Designing a minibinder against immunity protein Imm1

The target, Imm1 from Saccharothrix ecbatanensis (possibly one domain of it): MDHTEWETMMYVGDSEFRVTQEGPHPNHQLRVSVRPAYGFAALNYMDQEDPHLTIANSYNPIRPVPDVDLIFSGSTGTVFPRTAAISIVDARSALVEWLMTRKRPSCIQWRPYDAY

The starting binder, 93 residues long: GSERIPEGIHVYDGISRERRRDGSPVVVLRIIVESSDRPFLIRLVNEFFDEVVEWQVNPLSPSEVRVRMRLEFETEAEAREFLRRFRRFLARQ

Modelled complex:
Amino acid sequence: MDHTEWETMMYVGDSEFRVTQEGPHPNHQLRVSVRPAYGFAALNYMDQEDPHLTIANSYNPIRPVPDVDLIFSGSTGTVFPRTAAISIVDARSALVEWLMTRKRPSCIQWRPYDAY
Amino acid sequence: GSERIPEGIHVYDGISRERRRDGSPVVVLRIIVESSDRPFLIRLVNEFFDEVVEWQVNPLSPSEVRVRMRLEFETEAEAREFLRRFRRFLARQ
Repeated sequence: MDHTEWETMMYVGDSEFRVTQEGPHPNHQLRVSVRPAYGFAALNYMDQEDPHLTIANSYNPIRPVPDVDLIFSGSTGTVFPRTAAISIVDARSALVEWLMTRKRPSCIQWRPYDAY
Repeated sequence: GSERIPEGIHVYDGISRERRRDGSPVVVLRIIVESSDRPFLIRLVNEFFDEVVEWQVNPLSPSEVRVRMRLEFETEAEAREFLRRFRRFLARQ
């Protein structure tokens, strides 16, 4: 086959799924990190169709921030900012809300993702 | 030949065994579930939320969702016991 000719498809319109030249990608992803021994969790939500909060972390407005590190990525060892640590009860509610609605959970607060 | 995924659940799309730098075992489960099977997804979360250290939930297609669950253990025996419990949980669904 002559692989020097490619047809690149830009897929728009399905809120759950899109296709780019690099392949199919989900439009939404929810990540939850949990530390049960400390009673805290943190969430990251990616929404490729929300230009105001494309990638966001959970946000805890209470100060001082919890003294807990929550793994963002187990393979790289990166952690959430400590301001992302919320109660396990709230984190579970957020995950359940996402499963029911497929929209960024409204039952918790969010802030833009800051990568290190 | 092959076992088909039942409507509403796909059991174990994959199990990976990993180790942390200190040698402690890690289990990564990937489960593909029909996206409309919200009762199963909620039961899965309610059963394991406090034991799974990382959840990732990704649509794979308009009708399928992959749930990736990462669990960390102190010993291999704990990891094996978890996997037996997880299989029992799936069998009850």

The site combined an exposed strand edge, target H28 to R35, with a largely hydrophobic helical surface, target I88 to M100, followed by R102. The binder's third strand paired with the backbone of target L30, V32 and V34, while its first helix lay against the helical surface. Nothing was measured at the bench; all structures and effects on binding were computed. Each step was made on the best design so far and compared with it.

The first step was F49W, in the binder's first helix, where phenylalanine nestled among target V32, V34, I88, A91, R92 and L95. When tryptophan was put there, predicted affinity roughly held, and the starting design stayed. The variant could not be placed reliably, so whether the larger ring fitted remained open.

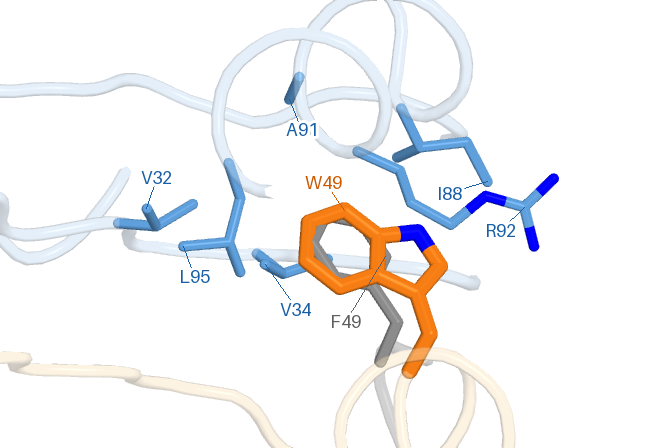
F49W among target V32, V34, I88, A91, R92 and L95, with the old side chain gray, the new one orange and target residues blue. Dashes in these pictures mark polar contacts in a single prediction; the discussion ignores those that don't recur across predictions.

Next came R38E, in the same helix. The arginine hydrogen-bonded to the backbone of target L99 and M100 and rested on M100, close to the like charge of target R102. Predicted binding improved, and this became the best design so far. The glutamate only grazed L99 and M100, and the binder shifted, bringing its P59 against target E16. Relieving the repulsion with R102 probably outweighed the lost hydrogen bonds.

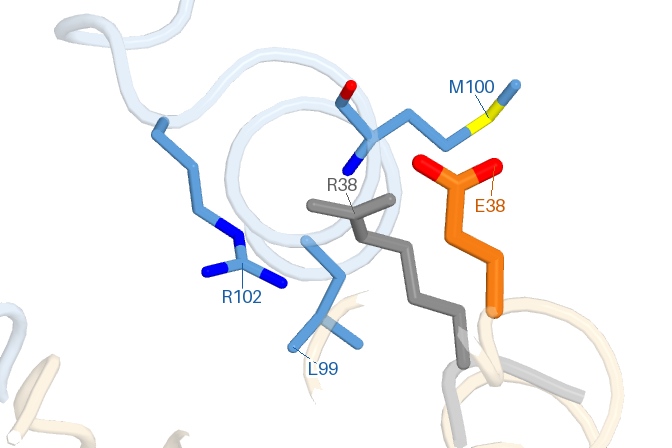
R38E near target L99, M100 and R102.

L41I+L60F changed a helix leucine lying on target L99 and a loop leucine lying on target F17. With both, the binder's engagement was expected to be impaired, and the pair was dropped. No dependable pose emerged, and this step alone could not apportion the loss.

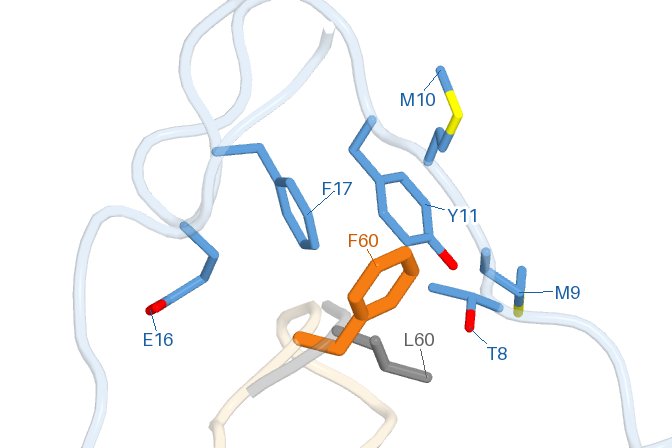
L60F, with the variant laid onto the earlier pose, near target M9, M10, Y11, E16 and F17.

L41I was then tried alone, again replacing the leucine against target L99. Predicted affinity fell sharply, the placement was uncertain, and the replacement was discarded. Isoleucine branches right beside the backbone, which may have suited both the helix and the fit against L99 poorly. It was enough to account for the previous loss without blaming L60F.

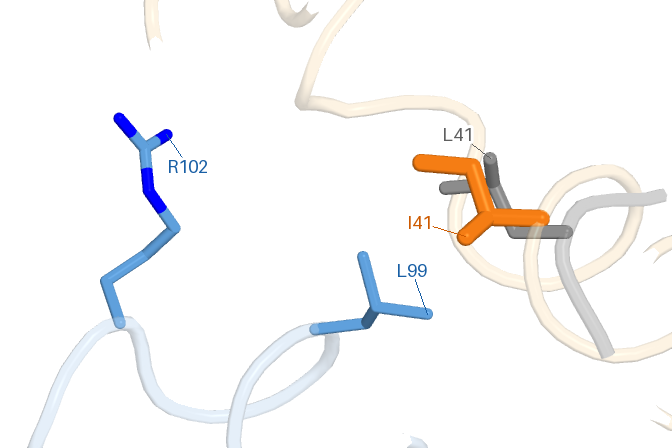
L41I beside target L99 and R102.

One helical turn along, V45F replaced a valine touching target L95. The computed verdict was much weaker binding, so valine stayed. With no trustworthy pose to inspect, the likeliest explanation was that an aromatic ring needed more room than the two helices left between them.

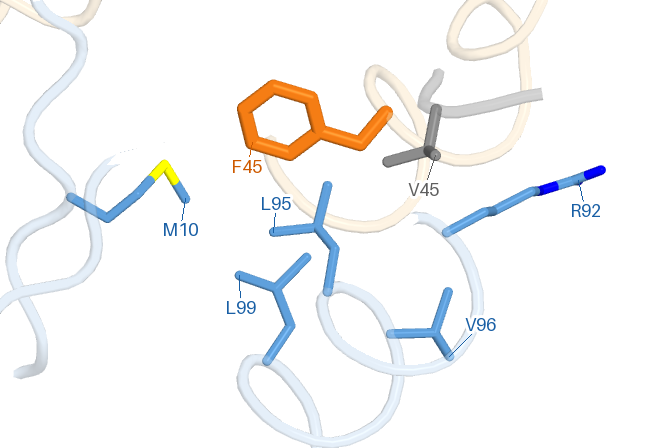
V45F facing target R92, L95, V96 and L99.

S61E altered a binder loop serine that leaned on target Y11. Engagement was predicted to be preserved, and the replacement was not kept. The glutamate found no lasting partner, and as the pose moved, binder I42, D50 and P59 lost their respective contacts with target V96, R92 and E16. Why those losses cost so little was unclear.

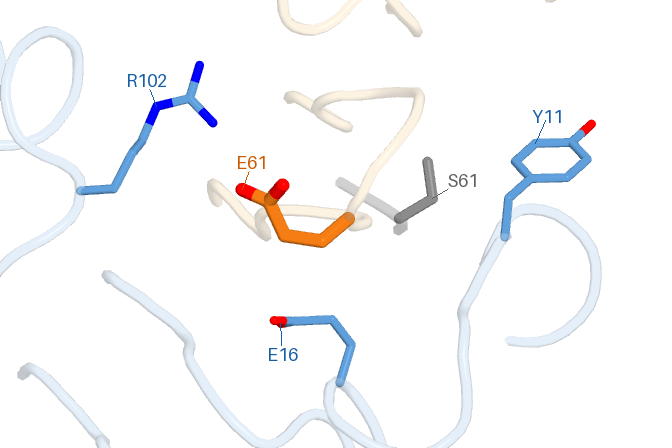
S61E near target Y11, E16 and R102.

W55Y+N58Y changed the binder's pairing strand. W55 made backbone hydrogen bonds with target V32 and covered V32 and L95; N58 hydrogen-bonded to target Q29 and the backbone of H28. When both tyrosines went in, predicted affinity fell, and they were set aside. The complex was too uncertain to interpret. Less hydrophobic cover at 55 or excess bulk at 58 could have been responsible.

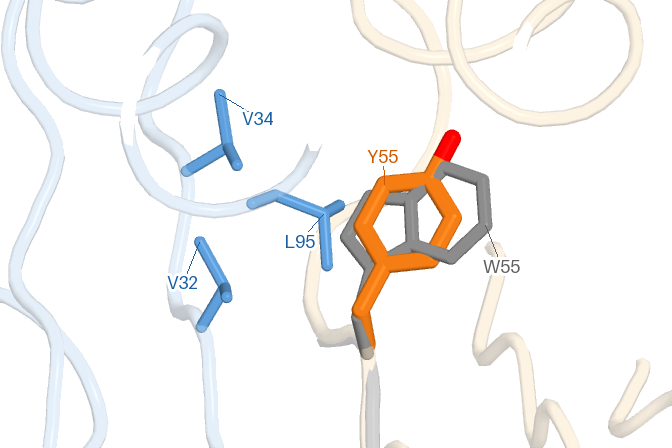
W55Y, with the variant laid onto the earlier pose, beside target V32, V34 and L95.

P59Y replaced the proline ending that strand, which touched target E16, H28 and W98. Modelled binding weakened, and proline was retained. No clear pose resulted, but tyrosine may have crowded this corner or removed a useful backbone restraint.

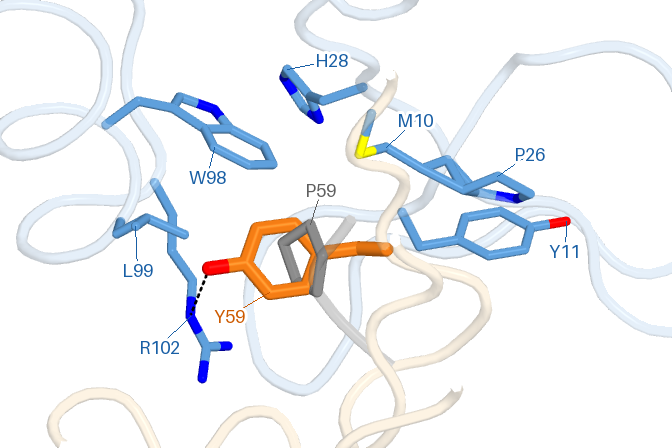
P59Y near target P26, H28, W98 and R102.

E47R+D50E returned to the binder's first helix, where E47 had no regular target contact and D50 formed a salt bridge with target R92. With this pair, engagement was expected to be greatly enhanced, and it became the best design so far. R47 still had no steady partner, while E50 lay against target P36 and I88 instead of bridging to R92. The binder resettled, adding contacts from its V45 to target L99 and from its V57 to target L30 and L95, though its S35 and N58 lost hydrogen bonds to target R102 and Q29. Closer hydrophobic packing plausibly drove the gain, but neither replacement was tested alone.

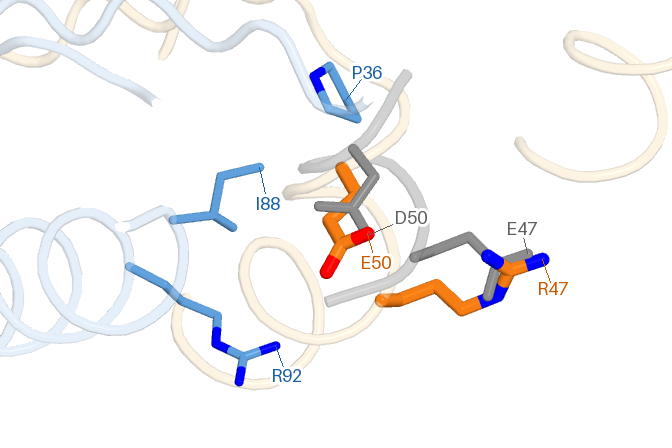
E47R+D50E with target P36, I88 and R92.

N58A trimmed a strand asparagine that by now simply rested on target P26 and Q29. When alanine was put in, predicted affinity rose, and it was carried forward. Alanine kept both contacts. In the shifted pose, binder R21 hydrogen-bonded to the backbone of target G77, binder I42 reached target L99 and binder V65 reached target R102, although binder S35 lost another hydrogen bond to R102. Shedding a polar group that no longer hydrogen-bonded to the target may have let the strand settle better.

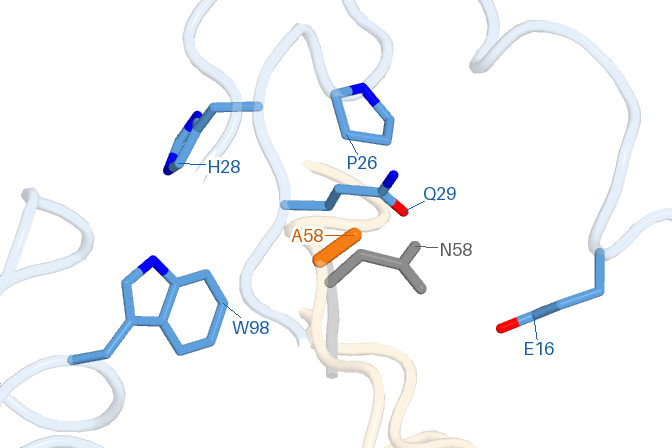
N58A near target P26, H28 and Q29.

D13E+S63G combined a first-strand aspartate lacking steady target contact with a loop serine whose backbone hydrogen-bonded to target R102. The binding prediction was essentially unchanged, and neither was adopted. E13 remained unengaged, and G63 kept the hydrogen bond, as expected of a bond that needs no side chain.

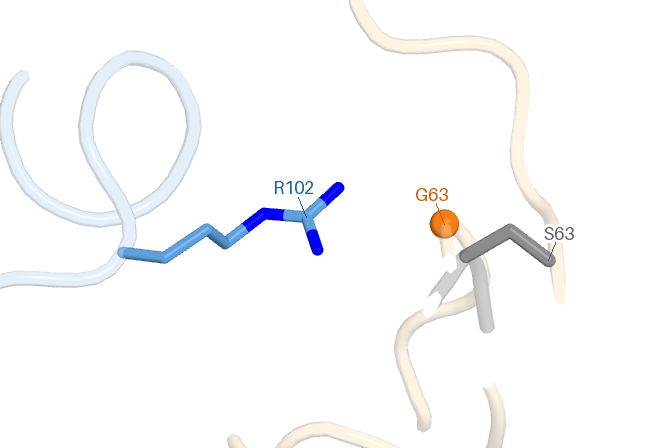
S63G beside target R102.

Q56R replaced a strand glutamine that hydrogen-bonded to target Q29 and lay across Q29 and R31. Engagement was expected to be preserved, and glutamine stayed. Arginine kept the bond to Q29 and the contact with R31, but brought positive charge next to R31, and binder E54 lost its hydrogen bond to the backbone of target G74. Keeping the main contacts may have made the charge tolerable.

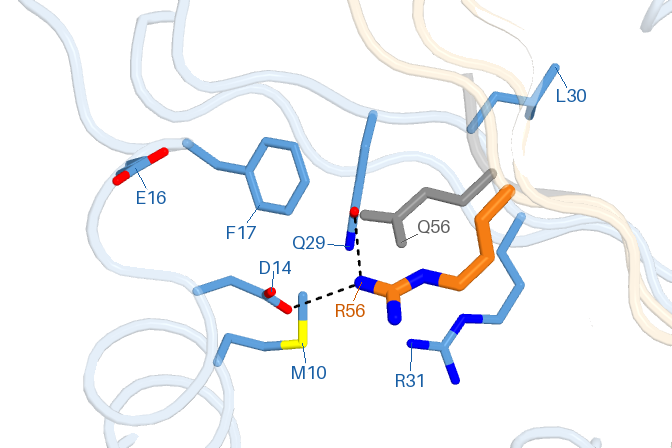
Q56R near target E16, Q29 and R31.

V57A shortened a valine that paired through its backbone with target L30 and touched L30, L95 and W98. With alanine there, predicted affinity held, and the best design so far stood. The backbone pairing and W98 contact survived. Side-chain contact with L30 and L95 disappeared and, as the pose moved, binder E54 and R70 let go of target G74. The backbone apparently mattered more here than the side chain.

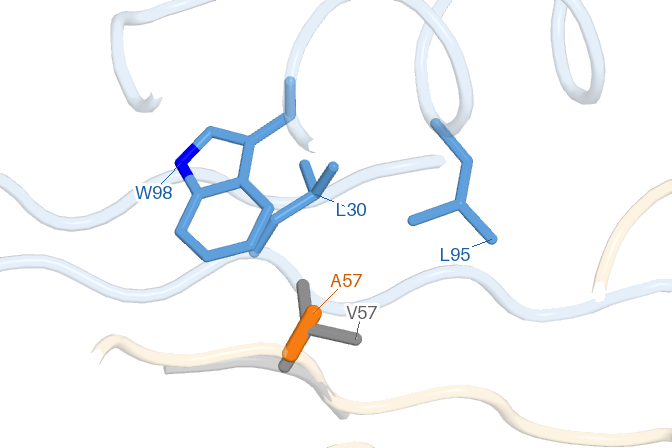
V57A facing target L30, L95 and W98.

V53Y enlarged the residue opening the strand, whose backbone hydrogen-bonded to target V34 and R35. Computed binding was about level, and tyrosine was not taken up. Pairing with V34 persisted, the bond to R35 went, and binder R21 switched from the backbone of target G77 to that of T76. The ring found nothing to rest on, which probably explains the lack of gain.

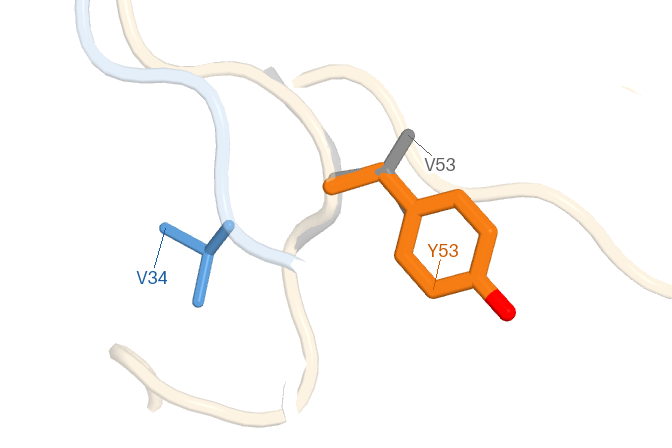
V53Y beside target V34, with the old binder laid onto the new pose.

L41M+R80W changed the binder leucine on target L99 and a second-helix arginine with no steady target contact. Engagement was predicted to be maintained, and the pair was left out. M41 still lay on L99, while W80 stayed off the interface. Methionine, like leucine and unlike isoleucine, has no branch beside the backbone, which fitted the earlier reading of position 41, though the surrounding design had since changed.

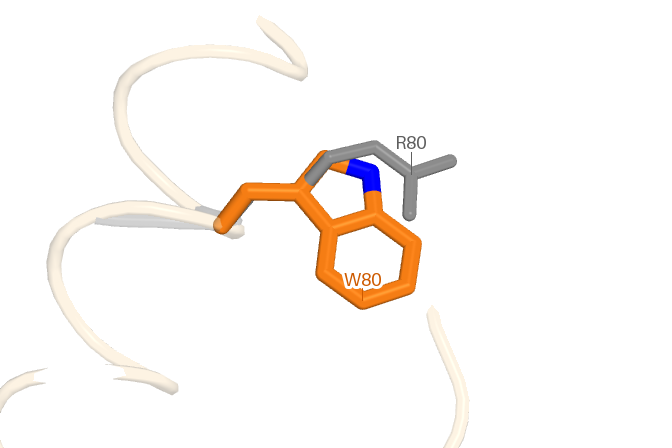
R80W, with the old binder laid onto the new pose and no target residue close enough to draw.

I15F replaced an isoleucine in the binder's first strand that had no consistent target contact. When phenylalanine was put in, predicted affinity stayed about the same, and isoleucine remained. The ring found no stable partner either, so it presumably had little chance to contribute.

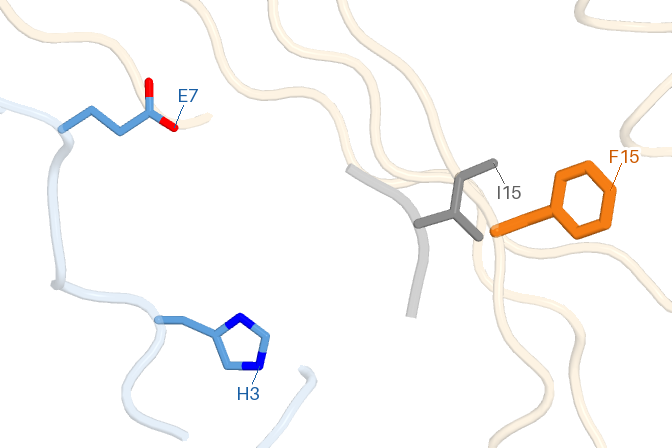
I15F with target H3 and E7.

The best design overall carried R38E+E47R+D50E+N58A. It was predicted to bind far better than the starting design, with a confidently modelled interface.

Its sequence: GSERIPEGIHVYDGISRERRRDGSPVVVLRIIVESSDEPFLIRLVNRFFEEVVEWQVAPLSPSEVRVRMRLEFETEAEAREFLRRFRRFLARQ

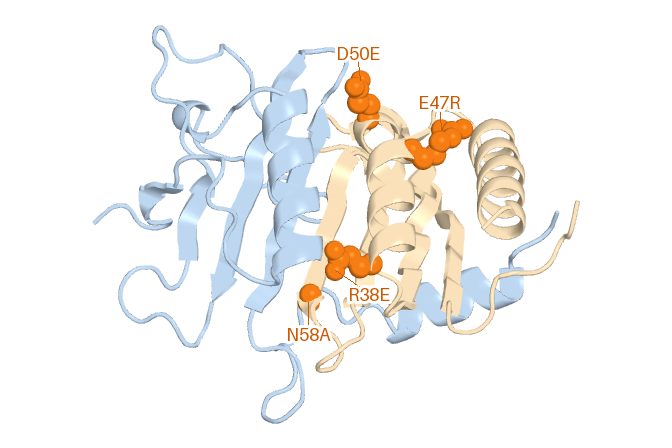
The final complex, with the target pale blue, the binder pale orange and side chains that differ from the start as orange spheres.

For this target, the predictions favored a binder strand paired with target L30, V32 and V34, beside a helix fitted closely to the hydrophobic surface. Binder positions 53, 55 and 57 supplied the backbone pairing, with some side-chain freedom at 53 and 57. The best design kept W55 over target V32 and L95, E54 in a salt bridge with target R31, and Q56 bonded to target Q29. A small residue at 58 and proline at 59 were preferred, and the backbone of the following loop held target R102.

On the binder's helix, the predictions favored leucine or methionine at 41 against target L99 and a compact valine at 45 against target L95 and L99, with I42 and F49 completing the hydrophobic face. They preferred glutamate to arginine at 38, near target R102, and supported R47 with E50 as a pair, even at the cost of the salt bridge to target R92. They argued against isoleucine at 41, aromatic bulk at 45 or 59, and tyrosines at 55 and 58 together, and showed no benefit from larger residues away from the interface.